# Mutating a minibinder against bacterial beta-hydroxyacyl-ACP dehydratase

Target, bacterial beta-hydroxyacyl-ACP dehydratase: MSAHLALQSGNADPVDVRRIDVKSLIPHREPFLLVDALGAYLPGESLDAVKAVSRAEPWFQGHFPDFPVMPGVLVTEALAQTCAMFMALEARRAASPPDPDDIYILLRTEVRNTRPVFPGTLLQLRVDVDERLGEFVHFKVLASQGGKSCVRGRLTVGKASKSKLEQ

Starting minibinder: SKEEIFRKMLRELRGKLSEEDYKEAERLFEKLLKLADEGKDKEAKQAMAEIINFLLKHGLIEYASQMVEQM

Here is the predicted structure of the unmutated complex.
Amino acid sequence: MSAHLALQSGNADPVDVRRIDVKSLIPHREPFLLVDALGAYLPGESLDAVKAVSRAEPWFQGHFPDFPVMPGVLVTEALAQTCAMFMALEARRAASPPDPDDIYILLRTEVRNTRPVFPGTLLQLRVDVDERLGEFVHFKVLASQGGKSCVRGRLTVGKASKSKLEQ
Amino acid sequence: SKEEIFRKMLRELRGKLSEEDYKEAERLFEKLLKLADEGKDKEAKQAMAEIINFLLKHGLIEYASQMVEQM
Repeated sequence: MSAHLALQSGNADPVDVRRIDVKSLIPHREPFLLVDALGAYLPGESLDAVKAVSRAEPWFQGHFPDFPVMPGVLVTEALAQTCAMFMALEARRAASPPDPDDIYILLRTEVRNTRPVFPGTLLQLRVDVDERLGEFVHFKVLASQGGKSCVRGRLTVGKASKSKLEQ
Repeated sequence: SKEEIFRKMLRELRGKLSEEDYKEAERLFEKLLKLADEGKDKEAKQAMAEIINFLLKHGLIEYASQMVEQM
């Protein structure tokens, strides 16, 4: 037991989440599930993820027929889904069973689009906790291709109740 | 000012909450205003977070987003 803990960064250990089915973490489904796999997860701190950006994705038919580029708002959506997956992983570690009435809500978006995202390669997604305040979290976010920033900024994600929103 | 924004928000909440829930909102907002007046910035930030969590619990997303803007 103790020797295993000595492998952690400081007192925290990276948790291997690469085999977790992302569909088990958030309710999003194809074609609006924009995260293909998880990478490094540092509990309380950060999550890495990836999206394969395929020319076959439906938005490239219209955006744009002679110049396929992933819409910046969808890159931001992929980052938001990564934030929600981070929050779902945090809830699992806290031994709080997921409540099916829970939904993650994007409360604020402050991002810059710095480079276009082209199909044919991976989009790297990184979210870092800037500050956690109970049921909402301020994240720093970065989406990159080939080591170059494509979208960067901050997202604020909160947990709300589906049943209260319907009233 | 931030105080004016918070007081306006609290007034608007009266029509959106039960009487009991509105009294809780009043308590939370007065706590925030007192802590901010006392210069207790860290505690005031936590009081703002309490309000945001309360608003999320009641499905008042517009107001939660407005409060986040003040952070």

All complex structures and effects on binding were computed rather than measured.

## Lys45Val + Val68Ser

The Lys45Val + Val68Ser mutant showed sharply reduced predicted binding, and no reliable complex emerged. Lys45, in binder helix 3, had formed a salt bridge with target Glu131, while Val68, in helix 4, had rested against target Arg108 and Thr156. One mutation removed a charge and the other a nonpolar surface, so either could have been responsible.

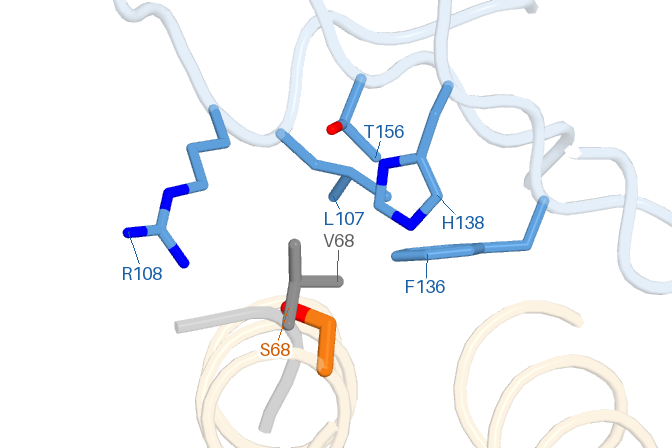
Val68Ser near target Arg108 and Thr156, with the old side chain gray, the new one orange and target residues blue. In every panel, a dashed line is a polar contact in that particular model; a bond that most other predictions lack is treated as absent in the text.

## Asn53Ile

Asn53Ile greatly reduced predicted binding. From helix 3, the asparagine had hydrogen-bonded to the target backbone at Leu133 and Glu135 and lain against Glu135 and Phe136. Isoleucine has no polar side-chain atoms to make such bonds, which may explain why the mutant could not be placed with confidence.

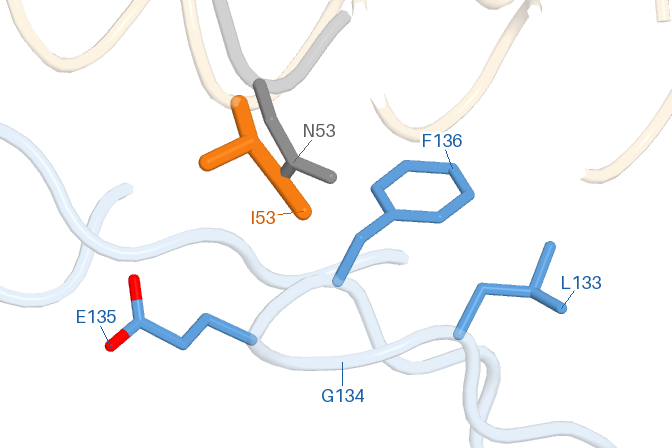
Asn53Ile beside target Leu133, Gly134, Glu135 and Phe136.

## Met71Glu

With Met71Glu, predicted binding was essentially unchanged. The binder's C-terminal methionine had contacted target Leu133 and Phe136, whereas glutamate hydrogen-bonded to target His138. The polar contact apparently made up for the lost packing, and the starting design remained the current lead.

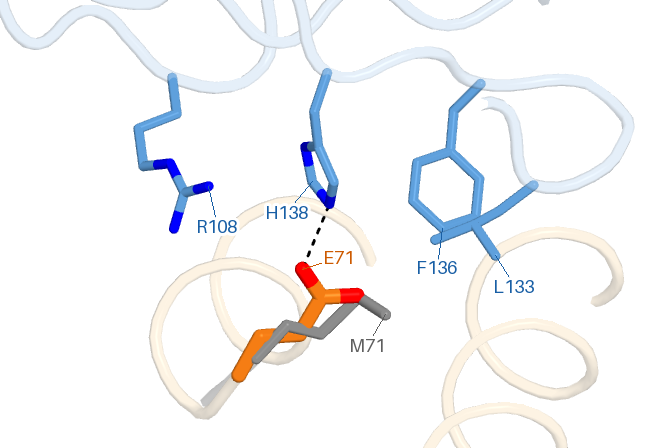
Met71Glu with target Leu133, Phe136 and His138.

## Ala49Val

Ala49Val improved predicted binding and became the current lead. Like alanine, the valine in helix 3 sat against target Leu133 and Phe136, but its extra methyl groups probably covered this hydrophobic patch more fully. Elsewhere, binder Leu56 gained contact with target Glu135, and binder Met71 lost touch with Leu133.

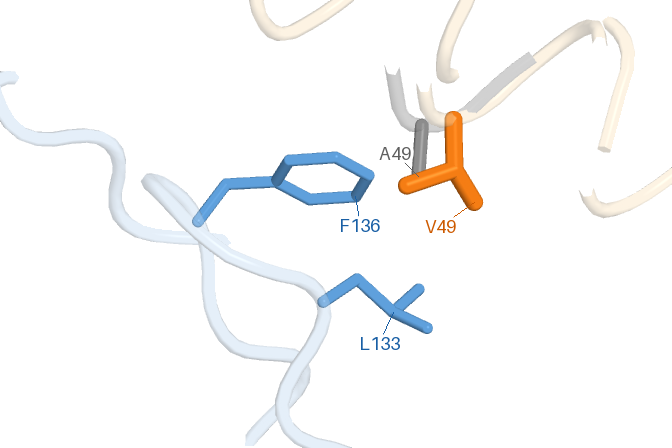
Ala49Val facing target Leu133 and Phe136.

## Leu56Phe + Met71Leu

Predicted binding was heavily reduced by Leu56Phe + Met71Leu, which gave no trustworthy pose. Leu56, in helix 3, had nestled against target Leu107, Glu135 and Phe136, and Met71 against Phe136. A rigid aromatic ring may have been too bulky at position 56, although the two mutations were not tested separately.

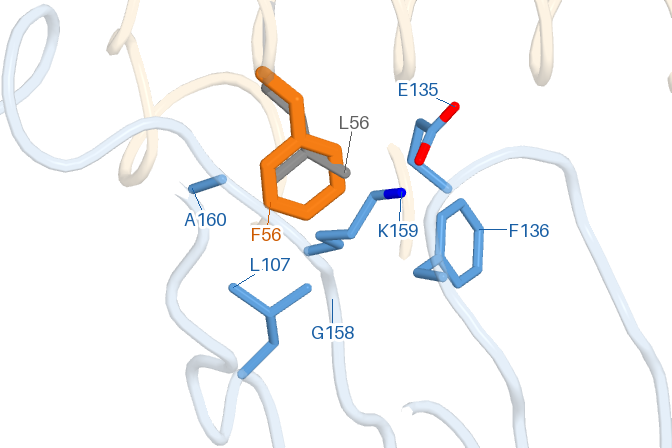
Leu56Phe among target Leu107, Glu135 and Phe136.

## Lys45Arg + Ile52Val

Together, Lys45Arg + Ile52Val improved predicted binding, and both were carried forward in the current lead. Arginine kept the salt bridge to target Glu131, and valine, also in helix 3, kept isoleucine's contact with target Phe136. Arginine's guanidinium group pairs well with carboxylates, but the contacts did not reveal which mutation helped.

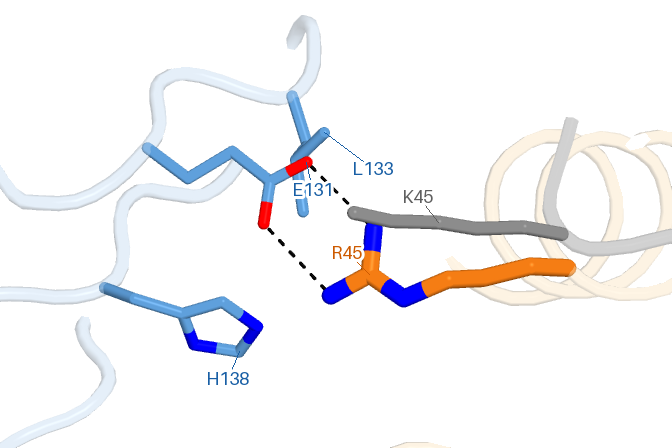
Lys45Arg with target Glu131, Leu133 and His138.

## Ala64Gln

Ala64Gln left predicted binding much reduced, with no dependable binding position. Ala64, in helix 4, had only grazed target Leu107. Such light contact need not mean spare room, and the longer glutamine may have crowded the interface or the binder's own helices.

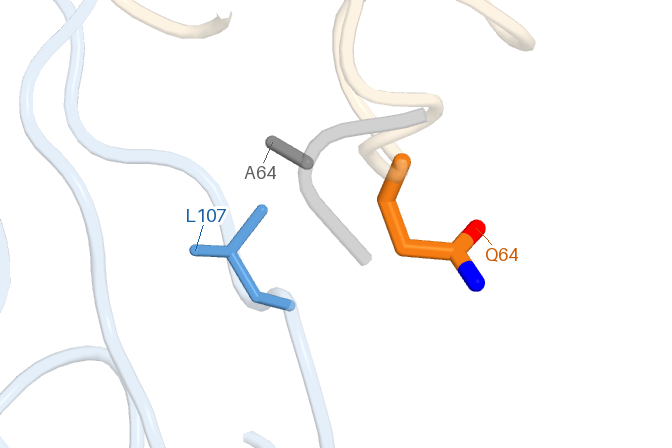
Ala64Gln, overlaid on the current lead's pose, near target Leu107.

## Val49Pro

Predicted binding was reduced in the Val49Pro mutant. Proline still met target Leu133 and Phe136, as valine had, but the salt bridge between binder Arg45 and target Glu131 disappeared. Lacking a backbone amide hydrogen, proline may have distorted helix 3 enough to displace the arginine one turn away.

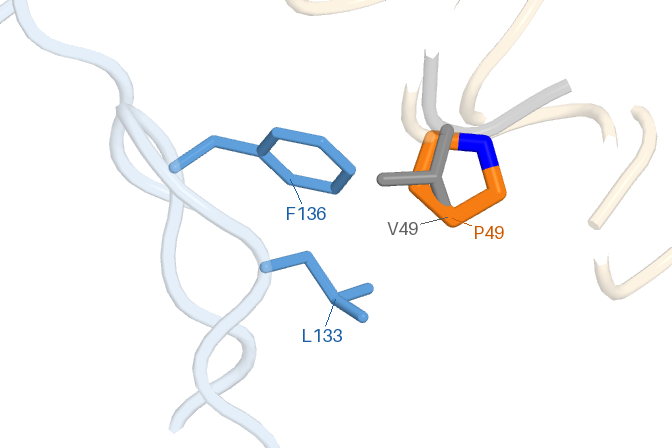
Val49Pro against target Leu133 and Phe136.

## Val68Met

Val68Met caused a large reduction in predicted binding. In the current lead, Val68 made a backbone hydrogen bond to target Arg108 and packed against Arg108, Phe136 and Thr156. Methionine touched target Leu107 and Phe136 instead, and binder Ser65 lost its hydrogen bond to the Leu107 backbone. The longer side chain seemed to unseat helix 4 from the target strand.

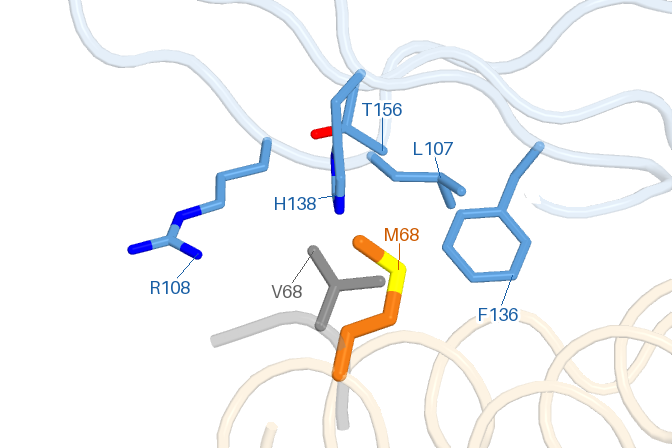
Val68Met among target Leu107, Arg108, Phe136 and Thr156.

## Val52Ala

Predicted binding was strongly reduced by Val52Ala. Alanine still reached target Phe136, so the contacts alone did not explain the drop. A single methyl group may have left too much empty space beside the aromatic ring.

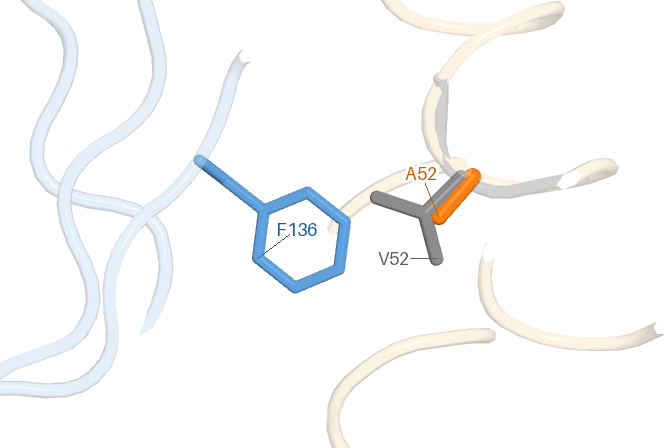
Val52Ala next to target Phe136.

## Val52Arg

For Val52Arg, predicted binding was severely reduced, and no convincing complex formed. A compact hydrophobic contact with target Phe136 had been replaced by a long, charged side chain. Taken with the alanine mutant, this suggested a need for a medium-sized nonpolar residue.

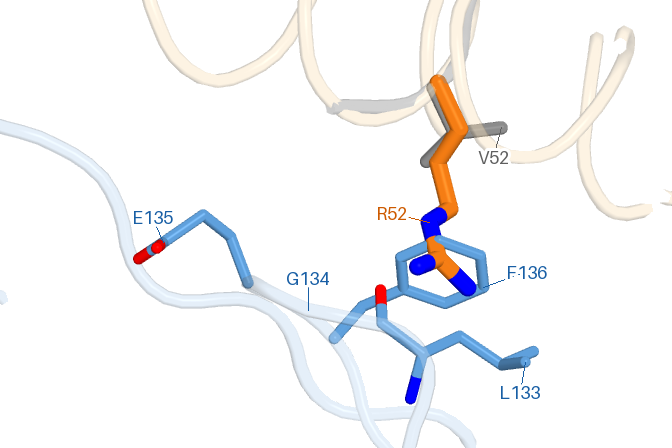
Val52Arg, overlaid on the current lead's pose, near target Leu133 and Phe136.

## Met71Asn

Met71Asn reduced predicted binding. Methionine's packing against target Phe136 gave way to glancing contacts with target Arg108 and His138. Asparagine is shorter than the glutamate tried earlier and made no hydrogen bond to His138, so the lost packing probably went uncompensated.

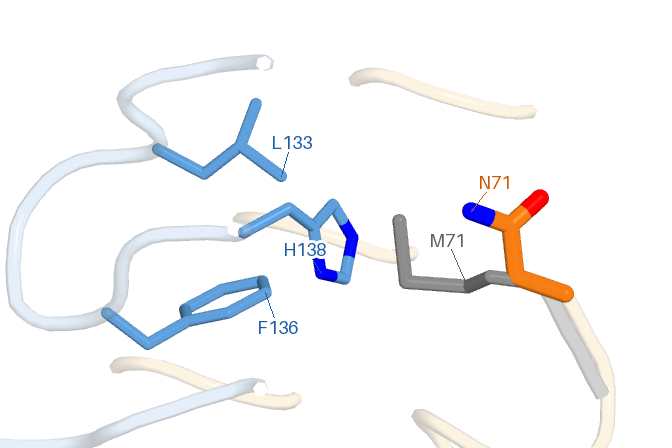
Met71Asn with target Phe136 and His138.

## Ala64Pro

The Ala64Pro mutant had far lower predicted binding and an uncertain placement. Alanine had offered little contact with target Leu107, but it suits a helix well. Proline probably disrupted helix 4, which carried several other interface residues.

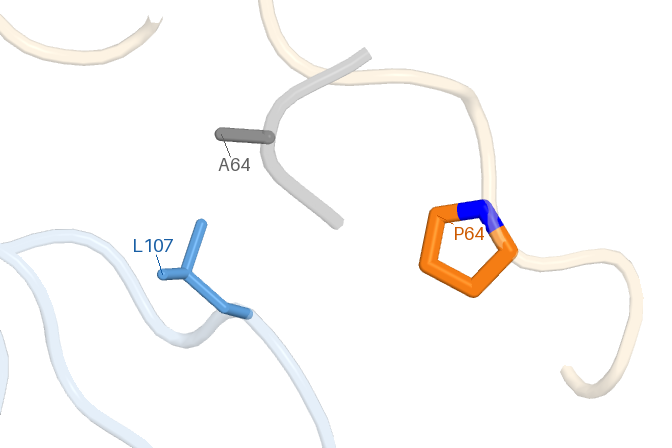
Ala64Pro, overlaid on the current lead's pose, beside target Leu107.

## Ala64Val

Ala64Val reduced predicted binding substantially. Valine packed against target Leu107 where alanine had merely brushed it, but its neighbors paid for this. Binder Leu56 lost contact with Leu107, Ser65 lost its hydrogen bond to that residue's backbone, and Val68 separated from target Phe136. As with glutamine, added bulk appeared to push the surrounding interface out of position.

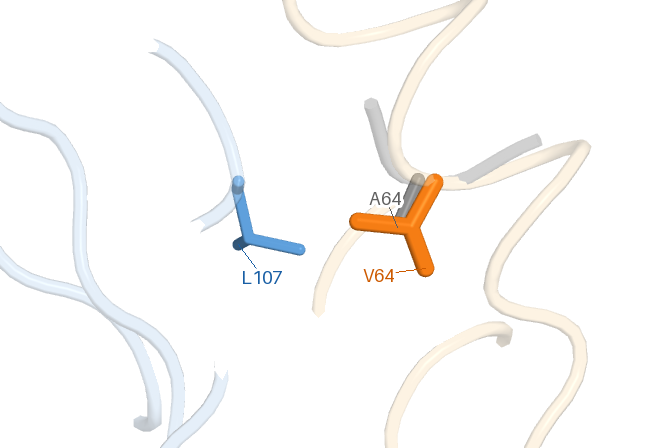
Ala64Val against target Leu107.

## Val68Ser

On its own, Val68Ser greatly reduced predicted binding, leaving no credible pose. Small, polar serine presumably could not fill valine's place among target Arg108, Phe136 and Thr156. This mutation might therefore have accounted for the first mutant's result, leaving the effect of Lys45Val unknown.

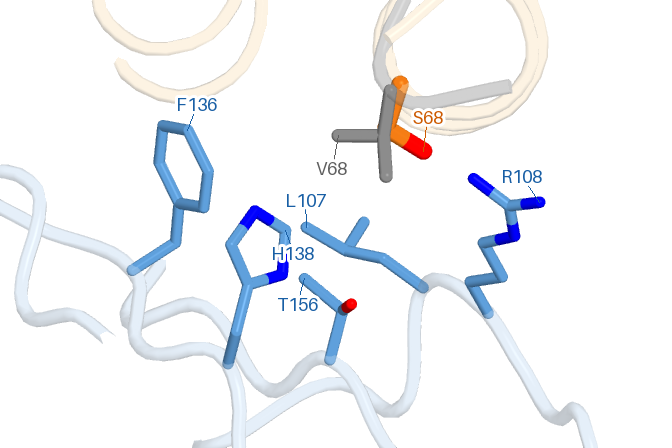
Val68Ser among target Arg108, Phe136 and Thr156.

## Asn53Glu

A steep reduction in predicted binding followed Asn53Glu, and the complex could not be modelled reliably. Asparagine's amide can donate hydrogen bonds to the target backbone at Leu133 and Glu135, while a charged glutamate can only accept them and might also be repelled by Glu135. The lack of a side-chain donor, shared with isoleucine, was the simplest explanation for both mutants.

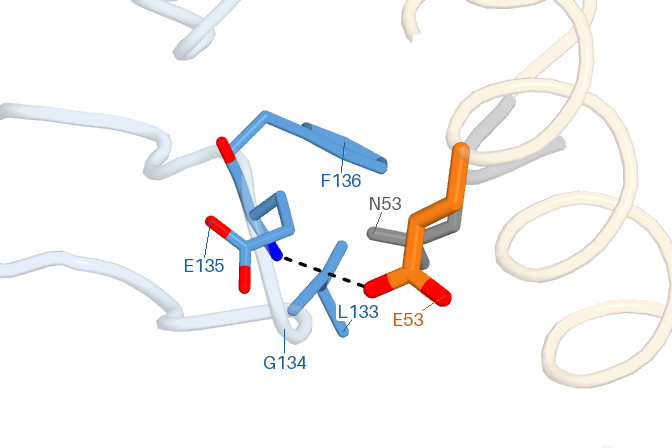
Asn53Glu beside target Leu133, Glu135 and Phe136.

## Ser65Lys

Ser65Lys improved predicted binding by a wide margin and became the current lead. Serine, in helix 4, had both touched target Leu107 and hydrogen-bonded to its backbone. Lysine kept only the packing, and binder Val68 lost contact with target Phe136. Lysine's long aliphatic stem and greater helix propensity may have helped, but the contacts did not account for the gain.

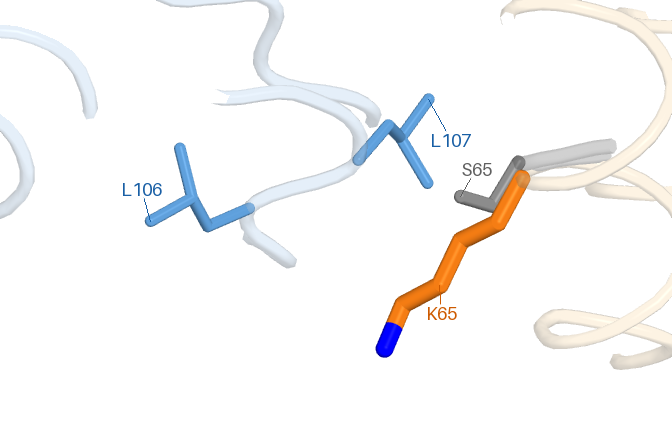
Ser65Lys near target Leu106 and Leu107.

## Val49Ile

Val49Ile left predicted binding about unchanged. Isoleucine met the same target residues, Leu133 and Phe136, suggesting that the patch could accommodate an extra carbon without benefiting from it. The current lead kept valine.

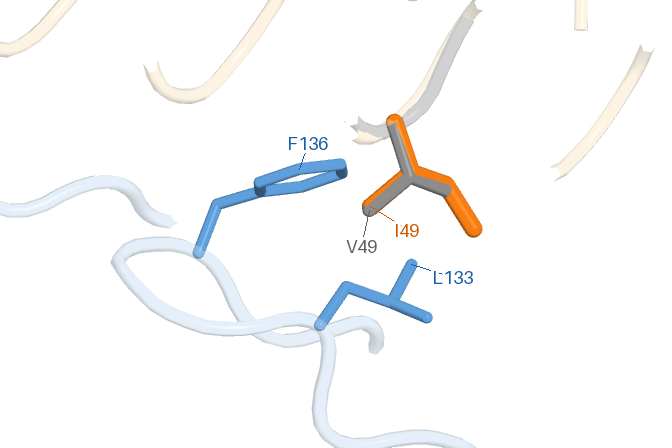
Val49Ile facing target Leu133 and Phe136.

## The final design

The best design carried Lys45Arg + Ala49Val + Ile52Val + Ser65Lys. Its predicted binding was greatly improved over the start, and its interface was modelled with confidence.

Final sequence: SKEEIFRKMLRELRGKLSEEDYKEAERLFEKLLKLADEGKDKEARQAMVEIVNFLLKHGLIEYAKQMVEQM

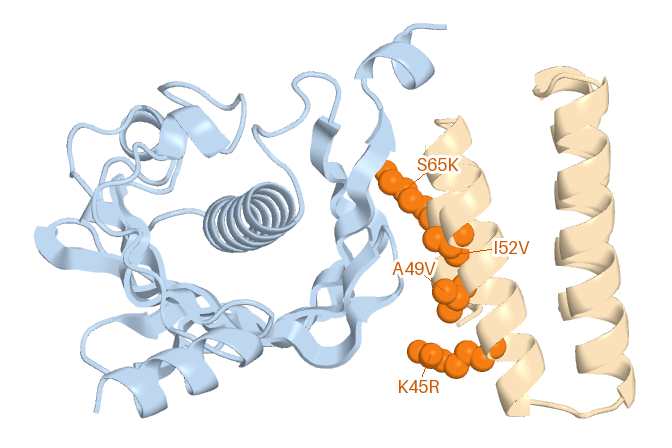
The final complex, with the target pale blue, the binder pale orange and side chains that differ from the start as orange spheres.

## What this target wants from a binder

The predictions favored a helix 3 that covered target Leu133 and Phe136 with medium-sized aliphatic side chains: valine or isoleucine at binder positions 49 and 52. Polar anchors accompanied this packing. Asn53 bonded to the target backbone at Leu133 and Glu135, and a positive residue at 45, finally arginine, paired with target Glu131. Leu56 spanned target Leu107, Glu135 and Phe136.

In helix 4, the predictions favored a small alanine at 64, lysine at 65 against target Leu107, and a compact valine at 68 against target Arg108 and Thr156. Binder Ile61 also contacted target Ile105 and Leu165, and binder Glu69 met Arg108, though neither was mutated. Position 71 accepted methionine against target Phe136 or, in the starting design, glutamate bonded to target His138.

The models argued against proline at 49 or 64, extra bulk at 64, alanine or arginine at 52, replacing the donor at 53, serine or methionine at 68, and asparagine at 71.